Designing a minibinder for ribosomal protein bL17

The site on large ribosomal subunit protein bL17 posed a mixed chemical problem: an exposed strand and loop offered backbone hydrogen bonds, while aromatic rings alternated with positively charged arginines. A binder had to accommodate both oily and polar groups within one short stretch.

The target sequence was: MRHKKRGRRLSRDTSHRQAMIKNMLVSLFKHERIETTVPRAKELRPVAEKVITLGKRGDLHARRQALSILNGDKEVVHKLFTDLAERNKDRQGGYTRILKTRFRYGDCAPMSFIELVERDATSAAE

The starting 80-residue minibinder was: GPVSWEEGERRQKALQALPEFKELHRQLKEYAPEGIRPEVFFIPAEGMFQLEIGDEEYNKATAEDFLRLMREYVERLKAQ

Backbone model:
């Protein structure tokens, strides 16, 4: 049957949505702040926090799972497990925040930053 | 000055409905260099509209000045 895949409604292209989430997640961990629409930021947040929790676990299974989610990006996975996990070791969730910014012409999309709460000074300057 | 989030949405919608804005936006798209997309935003925390052209241009104005900003950019693009 399916592939509907995994039993979900096919409201959109699930593969396209998953690829978008993965790309945003890689960008978020790399740059530590990205701008996207409020709905996309809210969708990204729980995934980003789950992945940071994987980094805090640190075991091989967590690393394999994070690599799959992060699109095979070895550099970002390395950063996650060495740097980002350490920054958040004493934090019990709440690793990201969403800050509303502006409205975009056309559909009046509400825009926001989603960013890491514990940010590198270099990334914050960007 | 700053306005609420809900007022920001109303102001963006109001600008979009103006006949002069629609024509200026059409001209910006028509005369912009290939691959350059003009975008317009409203920023509630500043109470200002913003025109972005390319990656790094940030031009802000209040509502009264924003249509003038757009006219100036259209004329600059036409002169190229």
């Amino acid at each position: 049957m399916r592939h509907k895949k995994r039993g979900r409604r096919l409201s959109r292209d699930t593969s396209h949505r998953q690829a978008m989430i993965k790309n945003m997640l890689v960008s978020l961990f790399k740059h530590e702040r990205i701008e996207t629409t409020v709905p996309r930021a809210k969708e990204l947040r729980p995934v980003a926090e789950k992945v940071i929790t994987l980094g805090k676990r640190g075991d091989l299974h967590a690393r394999r799972q994070a690599l799959s989610i992060l699109n095979g990006d070895k550099e970002v996975v390395h950063k996650l497990f060495t740097d980002l996990a350490e920054r958040n070791k004493d934090r019990q969730g709440g690793y990201t925040r969403i800050l509303k910014t502006r409205f975009r012409y056309g559909d009046c999309a509400p825009m926001s930053f989603i960013e890491l709460v514990e940010r590198d000074a270099t990334s914050a300057a960007e | 000055g700053p306005v609420s989030w809900e007022e920001g949405e109303r102001r963006q919608k109001a600008l979009q409905a103006l006949p002069e804005f629609k024509e200026l936006h059409r001209q910006l798209k028509e005369y912009a260099p290939e691959g350059i997309r003009p975008e317009v935003f409203f920023i509630p925390a500043e109470g200002m509209f913003q025109l972005e052209i390319g990656d790094e241009e940030y031009n802000k104005a209040t509502a009264e000045d924003f249509l003038r900003l757009m006219r100036e950019y259209v004329e600059r693009l036409k002169a190229q």

Residues numbered 100 and above belong to the target, and all lower numbers to the binder. The binder's first strand paired with the target's backbone at Phe103 and Tyr105, its helices lay against those rings, and its second strand met Arg102. All structures and binding changes were computed, and none was measured in the laboratory. Each mutant was made from the best design so far, the incumbent, and compared with it.

Tyrosine in place of Phe41 appeared to improve predicted binding and was kept. Both rings lay on the first strand against the target's Arg102, Phe103 and Arg104. The added hydroxyl may have suited the polar arginines, although no new contact explained the gain.

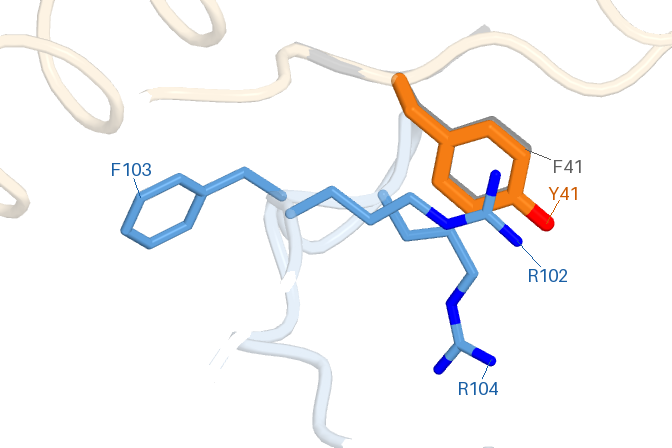
Tyrosine in place of Phe41 beside Arg102, Phe103 and Arg104, with the old side chain gray, the new one orange and target residues blue. Dashes in these pictures mark polar contacts in a single prediction; the text follows the consensus of the predictions, so the two can differ.

With alanine in place of Pro44, predicted binding went down sharply. Proline, in the loop after the first strand, had rested on the target's Phe103, whereas alanine only grazed Thr101. The proline ring probably supplied both nonpolar surface and stiffness.

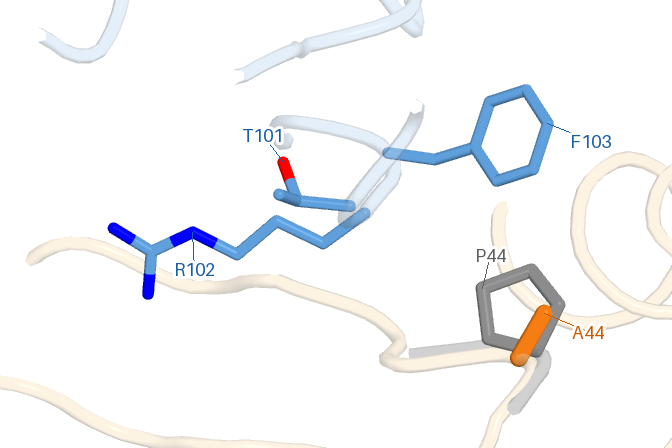
Alanine in place of Pro44, with the target's Thr101, Arg102 and Phe103.

Next came tyrosine in place of His25, whose modelled binding was stronger than the incumbent's. Both residues reached from the second helix to the target's Tyr105, but the larger, less polar ring perhaps covered it better. This change was carried forward.

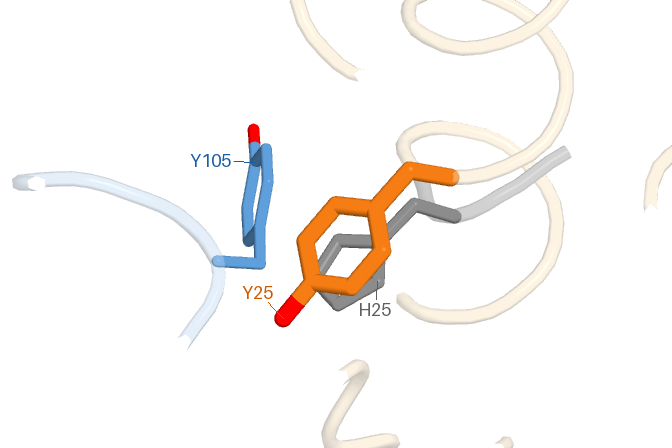
Tyrosine in place of His25, with the target's Tyr105.

According to the prediction, a mutant with aspartate in place of Trp5 and tryptophan in place of Phe21 bound far worse, with no reliable docked arrangement. Trp5, on the first helix, had spanned the target's Lys100 through Phe103 and Pro110; Phe21, on the second, had met Tyr105. Losing the broad indole or crowding Tyr105 could each have been responsible.

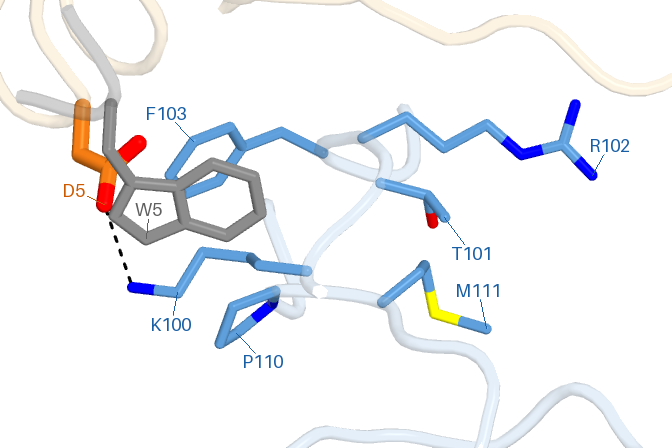
Aspartate in place of Trp5, with the target's Lys100 through Phe103, Pro110 and Met111.

Methionine in place of Val40 appeared to impair predicted binding. It retained both the backbone hydrogen bond and the packing with the target's Tyr105, so the contacts gave no explanation. Valine's branched side chain may have steadied the strand better.

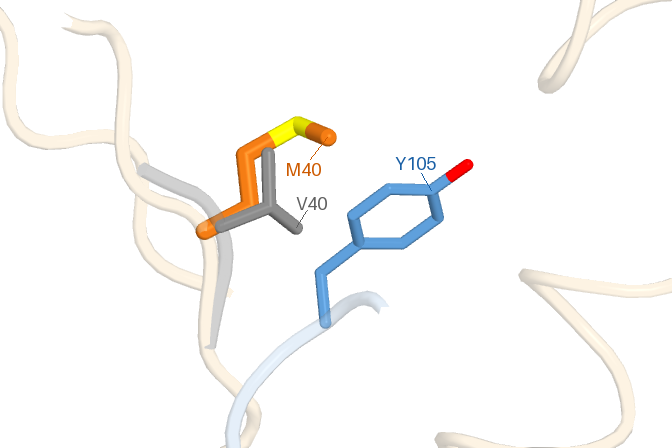
Methionine in place of Val40, with the target's Tyr105.

With valine in place of Ile43 and leucine in place of Gln50, computed binding went down. Valine still lay against the target's Arg102, but leucine, on the second strand, lost glutamine's hydrogen bond to that arginine and hardly reached it. That loss was a plausible cause, though the changes were not separated.

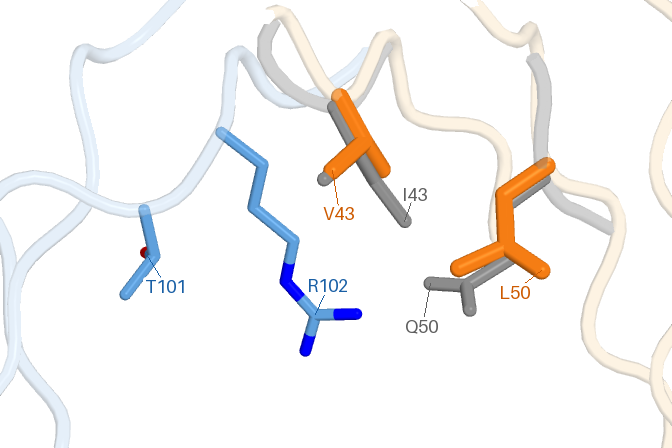
Valine in place of Ile43 and leucine in place of Gln50, with the target's Thr101 and Arg102.

For tyrosine in place of Phe21 together with arginine in place of Tyr41, predicted binding was much weaker than the incumbent's, and the binder's placement became uncertain. The new arginine may have been repelled by the target's Arg102 and Arg104, or the new hydroxyl may have fitted poorly near Tyr105.

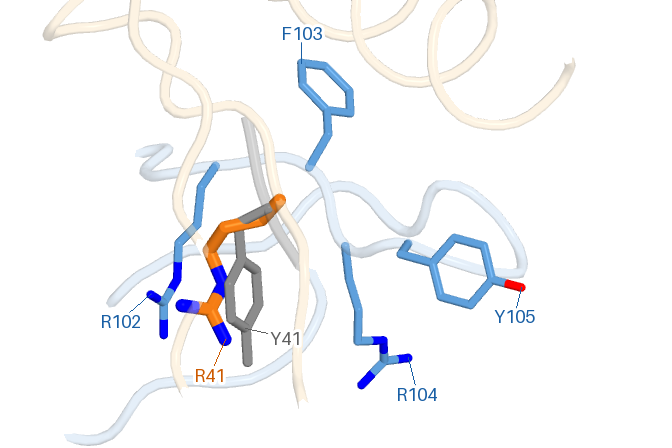
Arginine in place of Tyr41, overlaid on the earlier design's pose, with the target's Arg102 through Tyr105.

A mutant with tyrosine in place of both Gln12 and Phe21 was predicted to bind far worse, again without a dependable pose. Gln12, on the first helix, had touched the target's Phe103 and Cys108, where a ring might have been too bulky. The change at 21, shared with the previous mutant, was equally suspect.

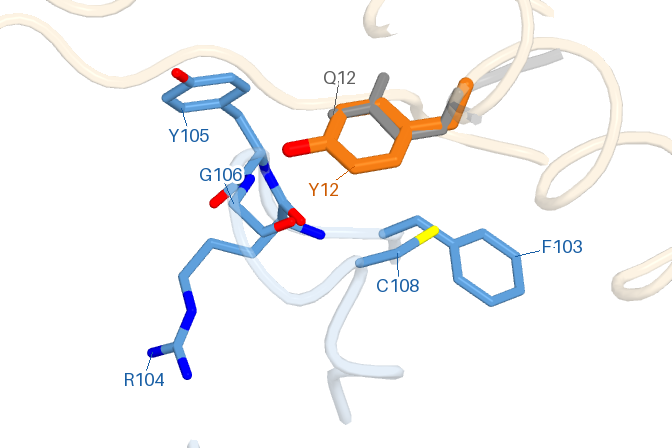
Tyrosine in place of Gln12, overlaid on the earlier design's pose, with the target's Phe103 through Gly106 and Cys108.

Valine in place of Gly8 appeared to impair predicted binding severely, leaving no convincing complex. Glycine had only brushed the target's Phe103. Its lack of a side chain probably let the first helix approach that ring, so even a slight contact could mark a tight space.

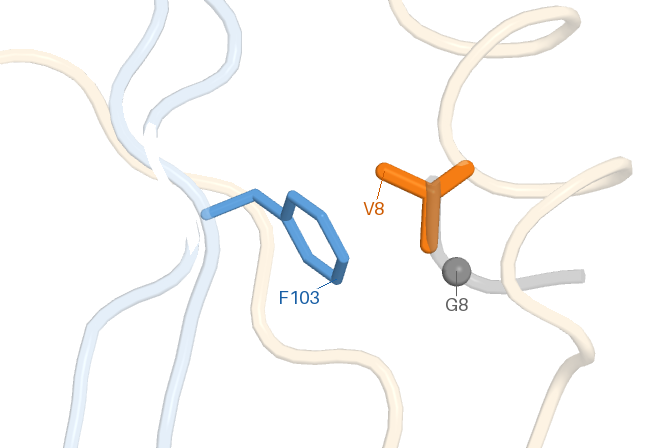
Valine in place of Gly8, with the target's Phe103.

With valine in place of Gln16, on the same helix, modelled binding fell steeply. Valine still touched the target's Tyr105 but could not reproduce glutamine's hydrogen bond to the Gly106 backbone, the likely cost. The binder's Gln12 also left Cys108 and gained a hydrogen bond to the Phe103 backbone, which evidently did not compensate.

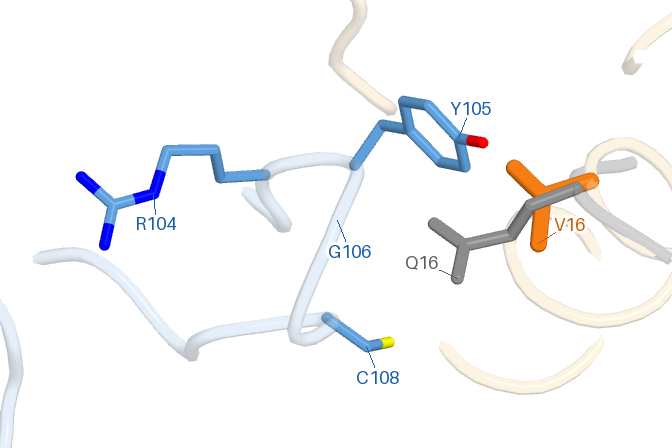
Valine in place of Gln16, with the target's Arg104, Tyr105, Gly106 and Cys108.

Alanine in place of Gln50 gave predicted binding far weaker than the incumbent's. The hydrogen bond to the target's Arg102 vanished, and the binder's Ile43 and Tyr41 lost touch with Arg102 and Phe103, respectively. Glutamine seemed to position the arginine for its neighbours, consistent with the earlier mutant carrying leucine here.

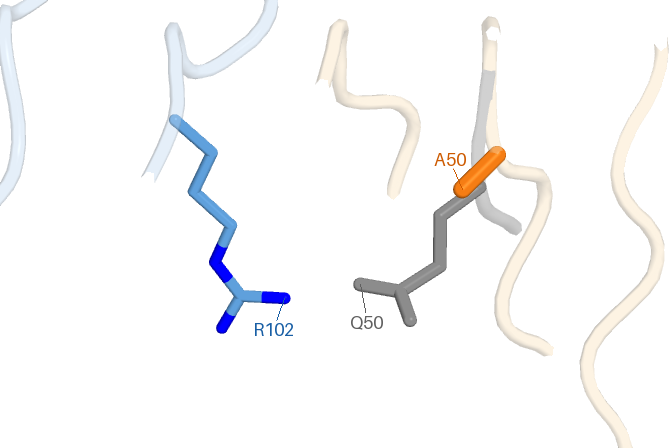
Alanine in place of Gln50, with the target's Arg102.

According to the prediction, the mutant with methionine in place of Tyr41 bound far worse and could not be placed reliably. A flexible hydrophobic chain was apparently no substitute for a flat ring against the target's Arg102, Phe103 and Arg104.

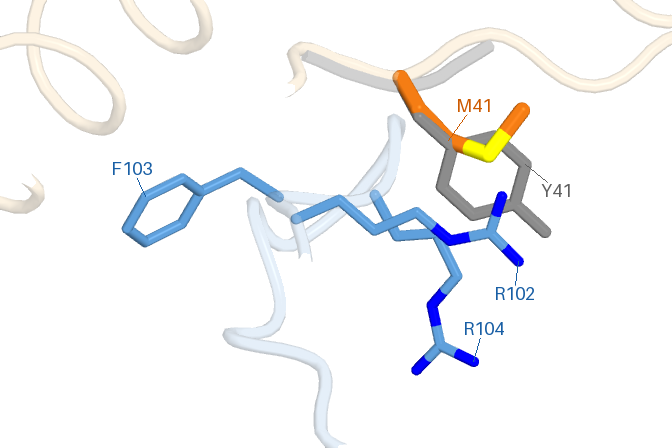
Methionine in place of Tyr41, with the target's Arg102, Phe103 and Arg104.

Leucine in place of Gln12, with alanine in place of Leu15, appeared to improve predicted binding, and both were kept. Leucine retained glutamine's contacts with the target's Phe103 and Cys108 and added Arg104 and Tyr105, while the binder's Gln16 gained packing on Gly106. Position 15 made no lasting contact before or after. Better nonpolar filling at 12 was the likelier explanation, but neither change was tested alone.

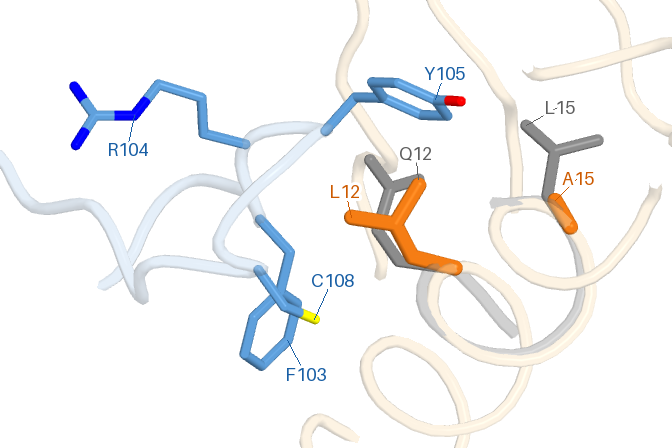
Leucine in place of Gln12 and alanine in place of Leu15, with the target's Phe103, Arg104, Tyr105 and Cys108.

With leucine in place of Glu9, on the first helix, computed binding stayed about level, so glutamate remained. Leucine kept the contact with the target's Phe103 and added Cys108. Losing a negative charge near this basic site may have offset the extra packing.

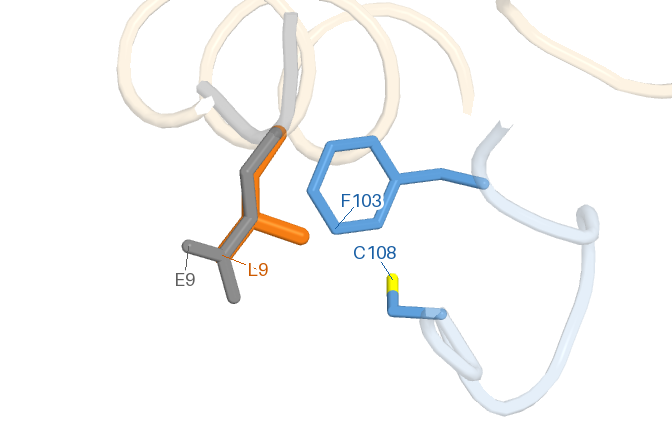
Leucine in place of Glu9, with the target's Phe103 and Cys108.

For asparagine in place of Tyr41, modelled binding was much weaker than the incumbent's. The short amide touched the target's Arg102 but gave up Phe103 and Arg104, and the binder's Ile43 lost Arg102. Polarity without a ring seemed insufficient here.

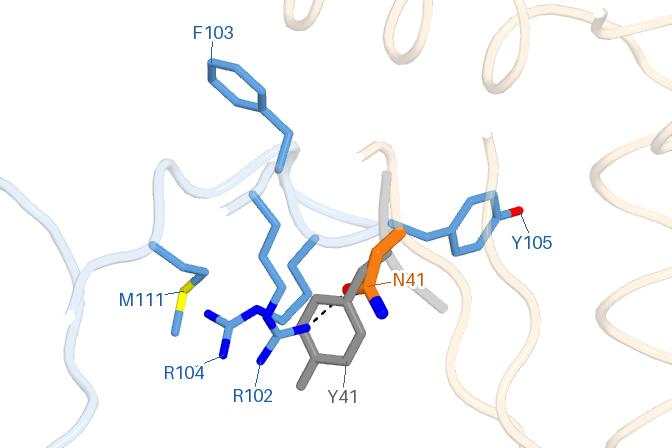
Asparagine in place of Tyr41, with the target's Arg102 through Tyr105 and Met111.

A mutant with lysine in place of Trp5 and glutamate in place of Val40 was predicted to bind far worse, with no trustworthy pose. Charges replaced the indole near the target's Lys100 and Arg102 and the valine against Tyr105. Either could have disrupted packing.

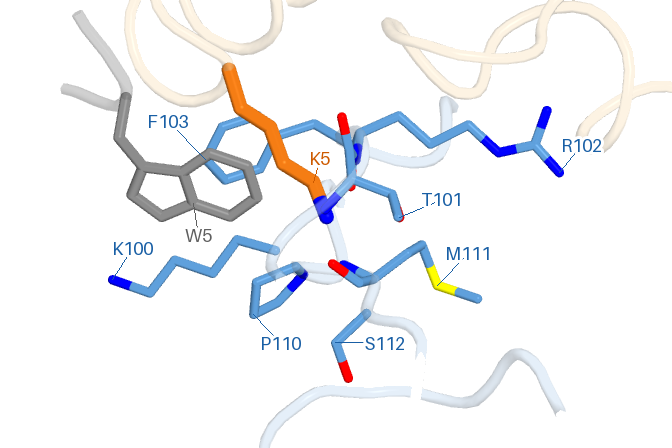
Lysine in place of Trp5, overlaid on the earlier design's pose, with the target's Lys100 through Phe103 and Pro110 through Ser112.

Methionine in place of Gln16, with asparagine in place of Tyr41, appeared to impair predicted binding greatly. Methionine added the target's Cys108 but lost the hydrogen bond to Gly106. Asparagine gave up Phe103 and Arg104 and hydrogen-bonded to Arg102, which lost its contacts with the binder's Gln50 and Ile43. Asparagine alone had already been very costly, so methionine's own effect remained unclear.

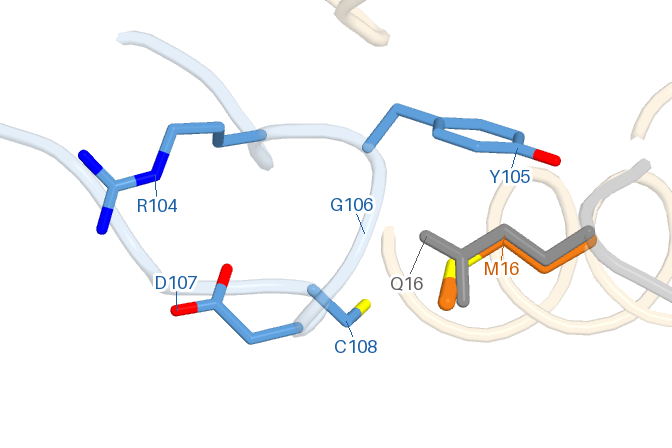
Methionine in place of Gln16, with the target's Arg104 through Cys108.

The best design overall carried Leu12, Ala15, Tyr25 and Tyr41. It was predicted to bind far better than the start, with a confidently modelled interface.

Its sequence was: GPVSWEEGERRLKAAQALPEFKELYRQLKEYAPEGIRPEVYFIPAEGMFQLEIGDEEYNKATAEDFLRLMREYVERLKAQ

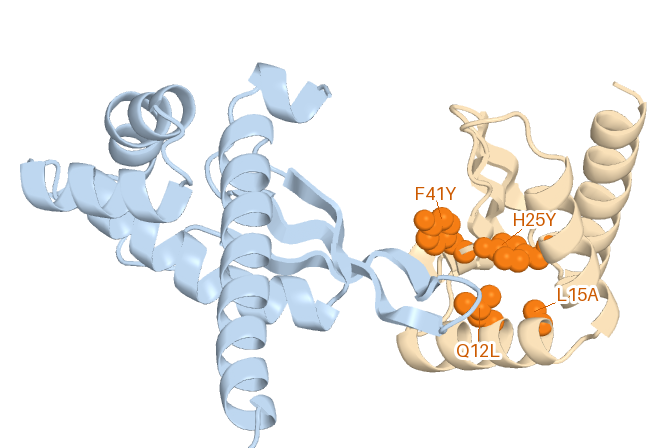
The final complex, with the target pale blue, the binder pale orange and side chains differing from the start as orange spheres.

The predictions favored a binder strand paired through Val40 and Phe42 with the target's Tyr105 and Phe103, with an aromatic ring at 41, preferably tyrosine, beside the arginines. Around the target's rings they favored close packing from the binder's Val40, Pro44 and Tyr25, and probably Leu12. Trp5 and Phe21 seemed worth retaining, though they were only changed alongside other residues.

The polar positions called for glutamine at 16, bonded to the target's Gly106 backbone, and at 50, bonded to Arg102; Glu52 formed a salt bridge with that arginine but was never varied. The predictions argued against added bulk at Gly8, losing the ring at 41 or 44, and trading the amides at 16 and 50 for nonpolar side chains.